Design review of a nanobody against a bacterial glycosyltransferase family 2 protein

Target sequence: MPKISVLVAVYNTAEYLPQCLDSLLNQTLKDVEVVCVDDASTDDSLDILHQYAARDTRLKVIALDENRGQAHARNIGLSCATGDYIGFVDSDDWLGP

Starting nanobody sequence: QVQLVESGGGSVQAGGSLRLSCAASGSILSLPLMAWFRQAPGKGREGVAVIGLISTEKDAVKGRFTISQDNAKNTLYLQMNSLKPEDTAMYYCAASGNPNILLIINSPGYYDYWGQGTQVTVSS

The predicted pose of the binder on its target:
Amino acid sequence: MPKISVLVAVYNTAEYLPQCLDSLLNQTLKDVEVVCVDDASTDDSLDILHQYAARDTRLKVIALDENRGQAHARNIGLSCATGDYIGFVDSDDWLGP
Amino acid sequence: QVQLVESGGGSVQAGGSLRLSCAASGSILSLPLMAWFRQAPGKGREGVAVIGLISTEKDAVKGRFTISQDNAKNTLYLQMNSLKPEDTAMYYCAASGNPNILLIINSPGYYDYWGQGTQVTVSS
Repeated sequence: MPKISVLVAVYNTAEYLPQCLDSLLNQTLKDVEVVCVDDASTDDSLDILHQYAARDTRLKVIALDENRGQAHARNIGLSCATGDYIGFVDSDDWLGP
Repeated sequence: QVQLVESGGGSVQAGGSLRLSCAASGSILSLPLMAWFRQAPGKGREGVAVIGLISTEKDAVKGRFTISQDNAKNTLYLQMNSLKPEDTAMYYCAASGNPNILLIINSPGYYDYWGQGTQVTVSS
């Protein structure tokens, strides 16, 4: 069971998404789950998420069928989270060193 | 190799009910994401309902259609109630083997396995 679930709402942030995901997945705490909720993106965001999920089992993907906003995407991600603690990260943001 | 075979389609008057079945040749427990798609003439395939960690139906069918599965019978179901003429379409069973994909309803390209389809025709 992961210690922390990090919820990431994703909408048309393909340009920034790799930086965001790398910062989350490269933390020293290995016991992390990253739950990404794609809010019906029209850019490459979902393809990027799919590529990351194929190579890192800590990343989970939920793709919604229509854009309903960040709060809705976070609630969906929260319903799937399995961690003891919950964190939220914006997909166009990243954790510094 | 997984094979999916749909059945239960047919013709029905508006307001009627049908239950679609999708028999899997391999264990359905090894398919963490399963879904029903439909395709009306001249349209693309659209997602109807998905079952996995989360189960959901499209707004157009919410409250009328229910997705379920019976692991003992290795079968996925779509119970369709209060059918309307706009529900007329070829219905397909689909599955993904990737456990990291928890929900995808509108992106058929991310599903690995497909059945041949079963026709549902709803007359007014």

The site on the glycosyltransferase centered on a strand running from L59 to L64, flanked by loops and by helices bearing L46, D47, H50 and C80. In the starting design, the binder's CDR3 lay along this strand, pairing backbones with target V61 and A63, while CDR2 reached target I62 and C80. All structures and binding effects described here were computed, not measured. Residues are numbered sequentially along each chain, with no antibody numbering scheme.

The first variant, S96A in CDR3, left the nanobody a stronger predicted binder. Neither serine nor alanine had a steady contact with the target, and binder N100 lost a hydrogen bond to target K60, so the contacts did not explain the gain. This variant became the parent sequence.

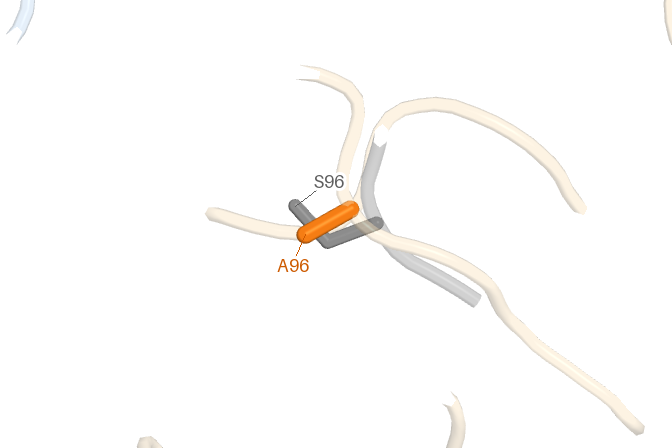
S96A, with no target residue near enough to draw; close-ups show the old side chain in gray, the new one in orange and target residues in blue. Each close-up shows one of several predicted models, with close polar atoms joined by dashes; some don't hold up in repeat predictions, and the text doesn't count them.

Following L102Y in CDR3, the complex was predicted to be far less stable. The leucine had rested against target K60 and I62 while its backbone hydrogen-bonded to V61. With tyrosine, no reliable binding arrangement emerged, possibly because a large, rigid ring could not fit while the backbones stayed paired.

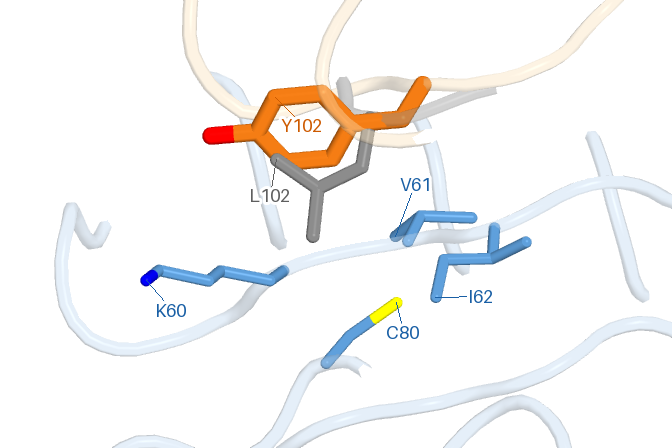
L102Y with target K60, V61, I62 and C80.

Relative to the parent sequence, N100H in CDR3 greatly weakened the predicted association. The asparagine had touched target T57 and K60, hydrogen-bonded to the T57 backbone and paired its own backbone with V61. The histidine variant could not be placed with confidence, suggesting that a ring was a poor replacement for a compact amide where the target loop met the strand.

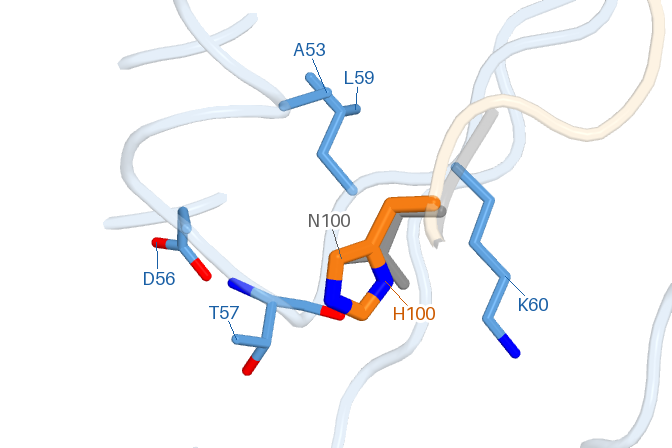
N100H with target A53, D56, T57, L59 and K60.

The L53F change in CDR2 helped predicted binding. Leucine had contacted only target C80, whereas phenylalanine reached both I62 and C80, and its broad face probably covered this nonpolar patch better. Binder I54 lost its contact with C80, but binder K58 gained a salt bridge to target D65, and binder I105 gained a backbone hydrogen bond to target A63. L53F joined S96A in the parent sequence.

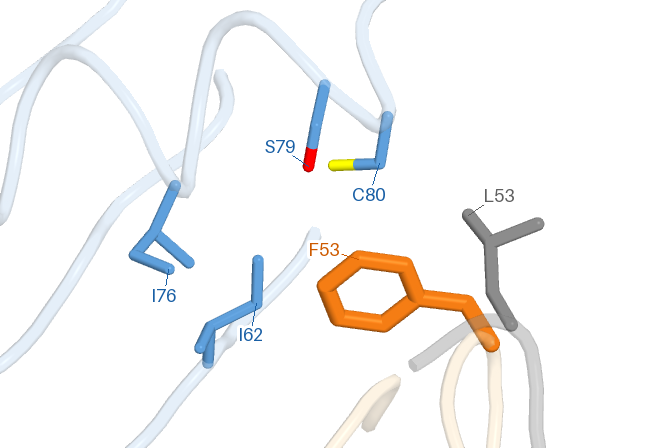
L53F with target I62, I76, S79 and C80.

L102Y, tried on this new parent, left the nanobody a much weaker predicted binder. The leucine now touched target C80 as well as K60 and I62, and tyrosine again gave no dependable model of the complex. The change in CDR2 had apparently not made room for it.

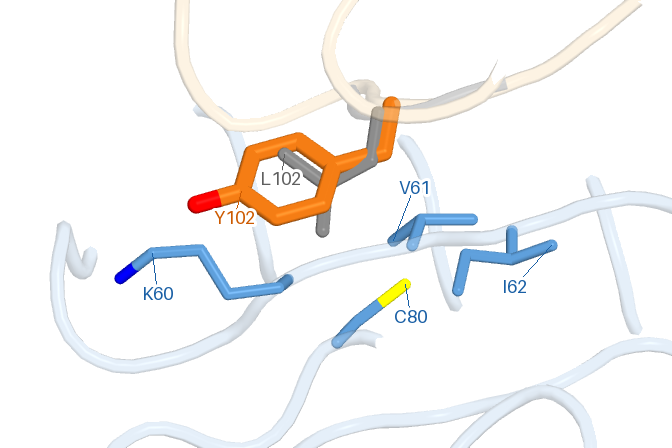
L102Y with target K60, V61, I62 and C80.

Following I54V in CDR2, the modelled complex was less stable. Neither the isoleucine in this parent nor the smaller valine held a steady contact with the target. The extra carbon may have supported the loop internally, but the contacts offered no explanation.

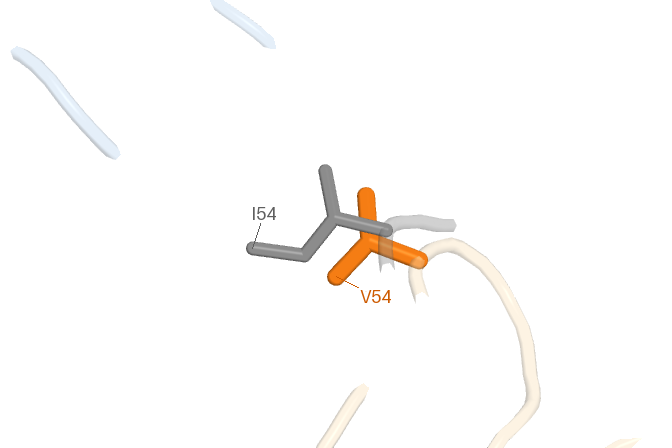
I54V, with no target residue close enough to be shown.

Compared with the parent sequence, I104R in CDR3 sharply weakened the computed association. Isoleucine had packed against target A63, and the arginine variant had no trustworthy placement. A long, charged side chain was probably ill suited to this nonpolar spot, and it also removed a branched residue of the kind that favors an extended strand.

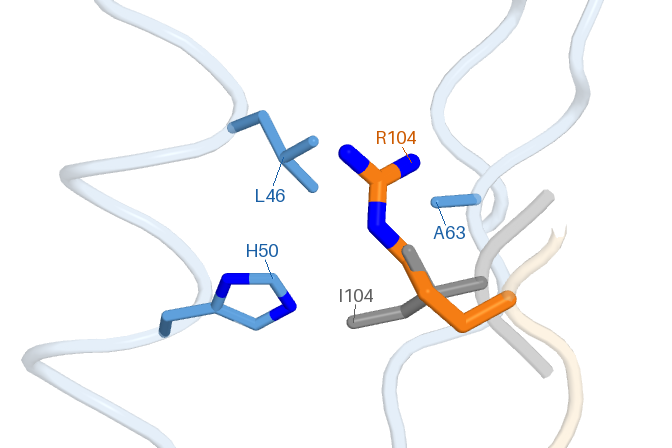
I104R with target L46, H50 and A63.

The S107Y change in CDR3 hurt predicted binding. Serine had only grazed target L46, while tyrosine packed against both L46 and A63. However, binder F53 lost contact with target I62, and binder I105 lost its backbone hydrogen bond to A63. The ring seemed to win local contact at the expense of the fit elsewhere.

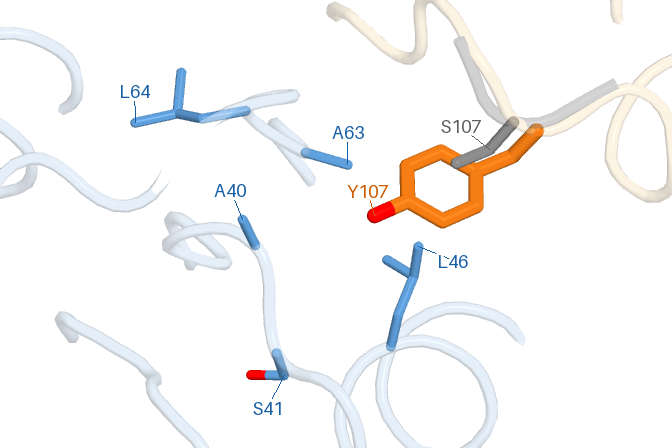
S107Y with target A40, S41, L46, A63 and L64.

F53M left the nanobody a weaker binder in the predictions. Methionine kept the contact with target C80 but not the one with I62. Binder I54 returned to C80, and the backbone bond between binder I105 and target A63 disappeared. This resembled the earlier arrangement with leucine, suggesting that a flexible nonpolar chain could not stand in for the aromatic ring.

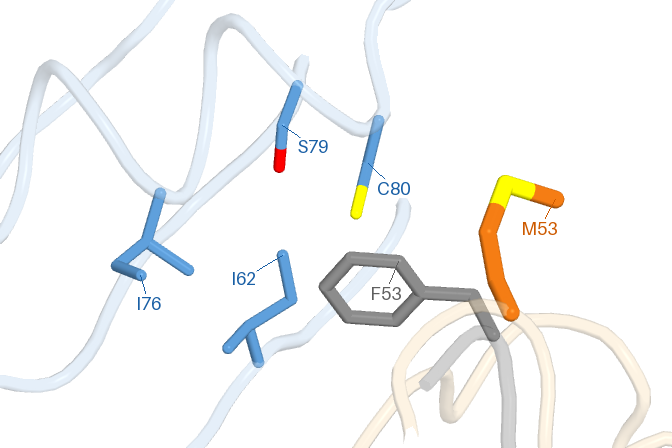
F53M with target I62, I76, S79 and C80.

After F53D, the complex was computed to be less stable. Aspartate made no lasting contact with the target, as might be expected of a short, charged group facing I62 and C80. Although binder I54 regained target C80, binder L102 lost it, and both the K58 salt bridge to target D65 and the I105 backbone bond to target A63 were gone. Position 53 thus appeared to influence how both binder loops were seated.

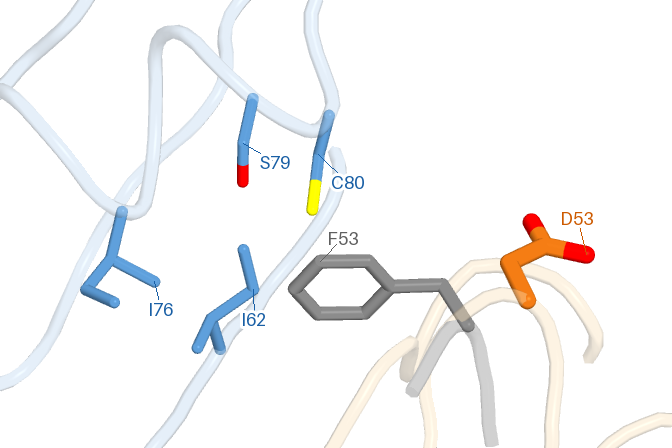
F53D with target I62, I76, S79 and C80.

Relative to the parent sequence, Y110T in CDR3 greatly weakened the modelled association. Tyrosine had lain against L46, D47 and H50 on a target helix, and with threonine the binder found no convincing position. Threonine retained a hydroxyl group but probably lacked the reach and flat surface needed to span those residues.

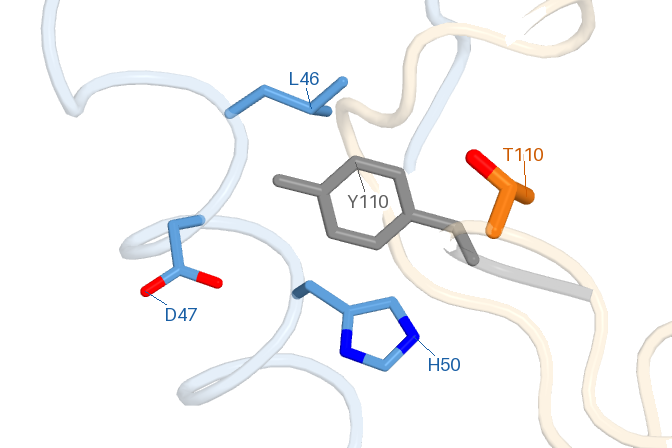
Y110T, laid onto the parent's pose, with target L46, D47 and H50.

The L103P change in CDR3 hurt predicted binding severely. Leucine had touched target I62 and formed a backbone hydrogen bond with A63, and the proline variant yielded no reliable complex. Proline has no backbone NH to donate and restricts the chain's shape, so it probably interrupted the strand pairing.

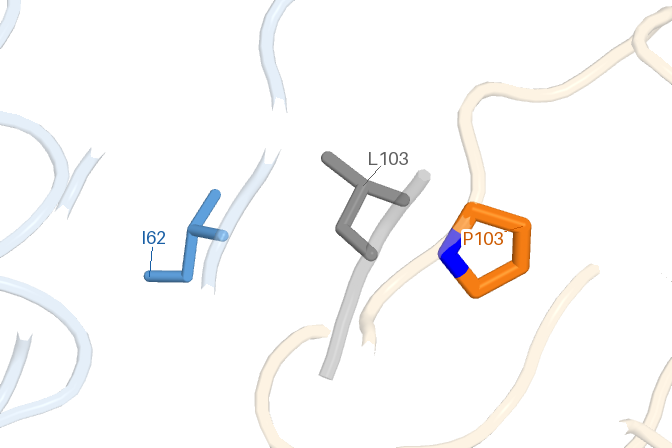
L103P with target I62.

N106D in CDR3 left the nanobody a stronger predicted binder. Both asparagine and aspartate only brushed target D65, and the one new contact was binder K58 packing against that same residue. A negative charge near D65 would not ordinarily be expected to help. It may have steadied the lysine, but the contacts did not settle the cause. N106D was carried into the parent sequence alongside S96A and L53F.

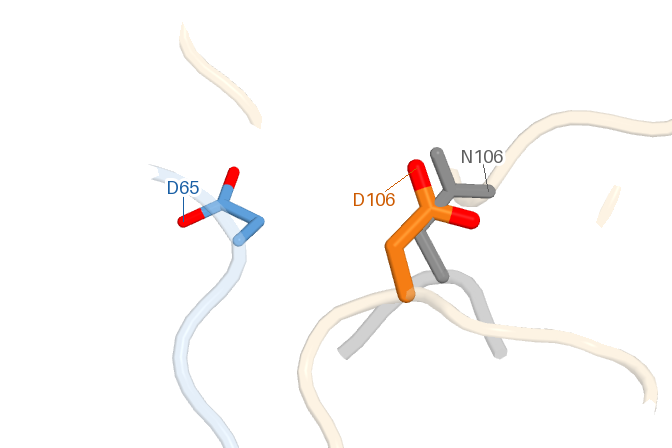
N106D with target D65.

Following S107Y on this updated parent, the complex was predicted to be far less stable. Where serine had scarcely reached target L46, tyrosine contacted L46 and A63 and hydrogen-bonded to the L64 backbone, and binder D59 gained a salt bridge with target R68. Yet binder I105 lost both its backbone bond to A63 and its packing against L64. On both parents, then, tyrosine loosened this end of the paired strand, which plausibly outweighed its added contacts.

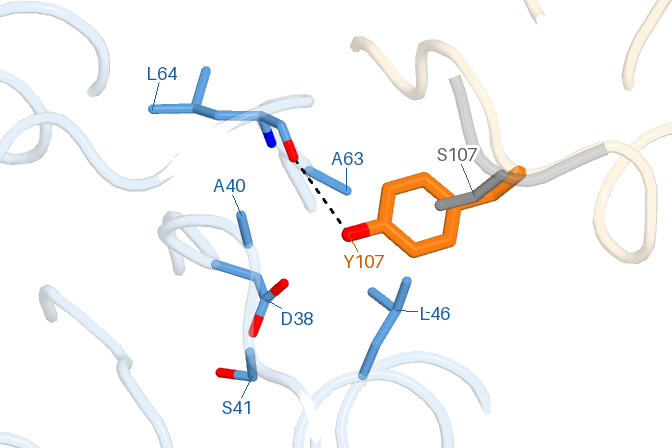
S107Y with target D38, A40, S41, L46, A63 and L64.

Against the parent sequence, L102F greatly weakened the predicted association. Leucine had fitted among target K60, I62 and C80 with its backbone bonded to V61, whereas the phenylalanine variant could not be positioned reliably. Since phenylalanine lacks tyrosine's hydroxyl, the ring itself was the likelier obstacle at this position.

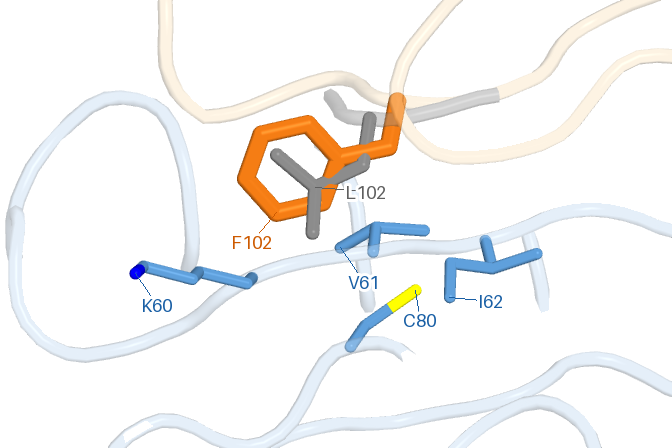
L102F with target K60, V61, I62 and C80.

The L102Y change, made on the parent carrying N106D, hurt computed binding badly. Once more, no credible arrangement replaced leucine's contacts with target K60, V61, I62 and C80. The same result on different parents pointed to a local limit on side-chain shape.

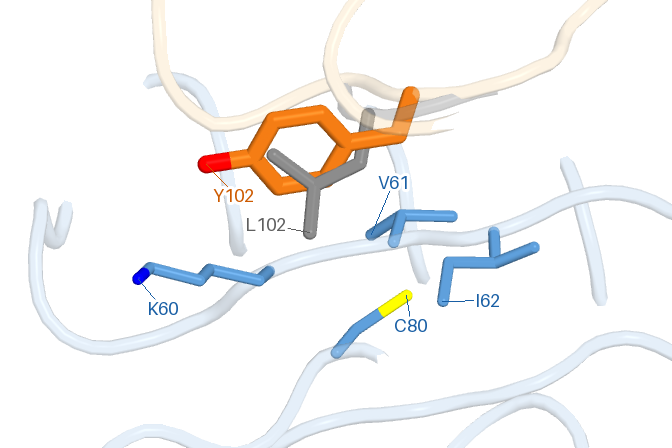
L102Y with target K60, V61, I62 and C80.

I104R, also made on this parent, left the nanobody a far weaker predicted binder. Isoleucine had still packed against target A63, and arginine again produced no dependable complex. The acidic residues in this region of the target apparently did not compensate for losing a compact nonpolar side chain.

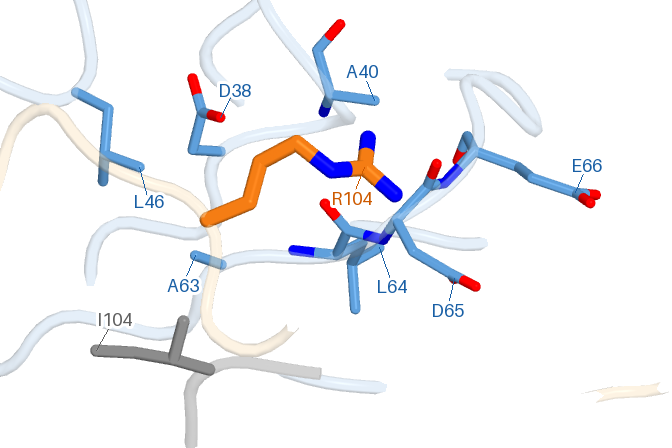
I104R, laid onto the parent's pose, with target D38, A40, L46, A63, L64, D65 and E66.

The best design overall combined L53F, S96A and N106D. It was predicted to bind far better than the starting nanobody, although its modelled interface carried only moderate confidence.

Final nanobody sequence: QVQLVESGGGSVQAGGSLRLSCAASGSILSLPLMAWFRQAPGKGREGVAVIGFISTEKDAVKGRFTISQDNAKNTLYLQMNSLKPEDTAMYYCAAAGNPNILLIIDSPGYYDYWGQGTQVTVSS

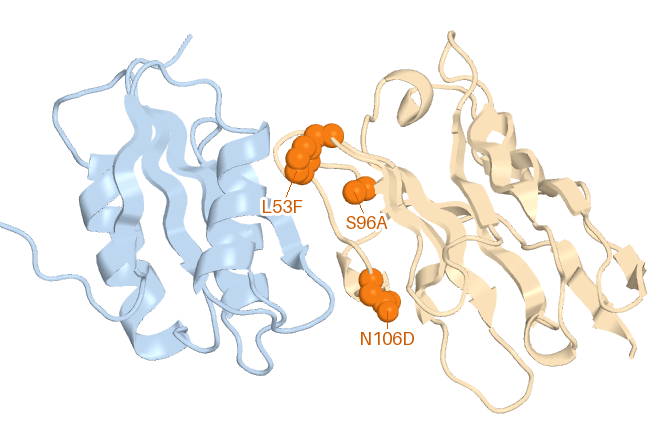
The whole final complex, with the target in pale blue, the binder in pale orange and side chains that differ from the start as orange spheres.

For this target, the predictions favored a CDR3 that paired with the exposed strand, with the backbones of binder N100 and L102 bonding to target V61 and those of L103 and I105 to target A63. Along that stretch they favored a compact amide at 100, leucine at 102 and 103, and isoleucine at 104. Aromatic rings were preferred on the flanks, with binder F53 over target I62 and C80 and binder Y110 against target L46, D47 and H50. Binder K58 supplied a salt bridge to target D65, while I54, A96 and D106 were favored for reasons the contacts left open.

The predictions argued against rings at binder positions 100, 102 and 107, proline at 103, arginine at 104, a small residue at 110, and flexible or acidic replacements at 53. They also gave no reward for extra side-chain contacts that came at the cost of the backbone pairing.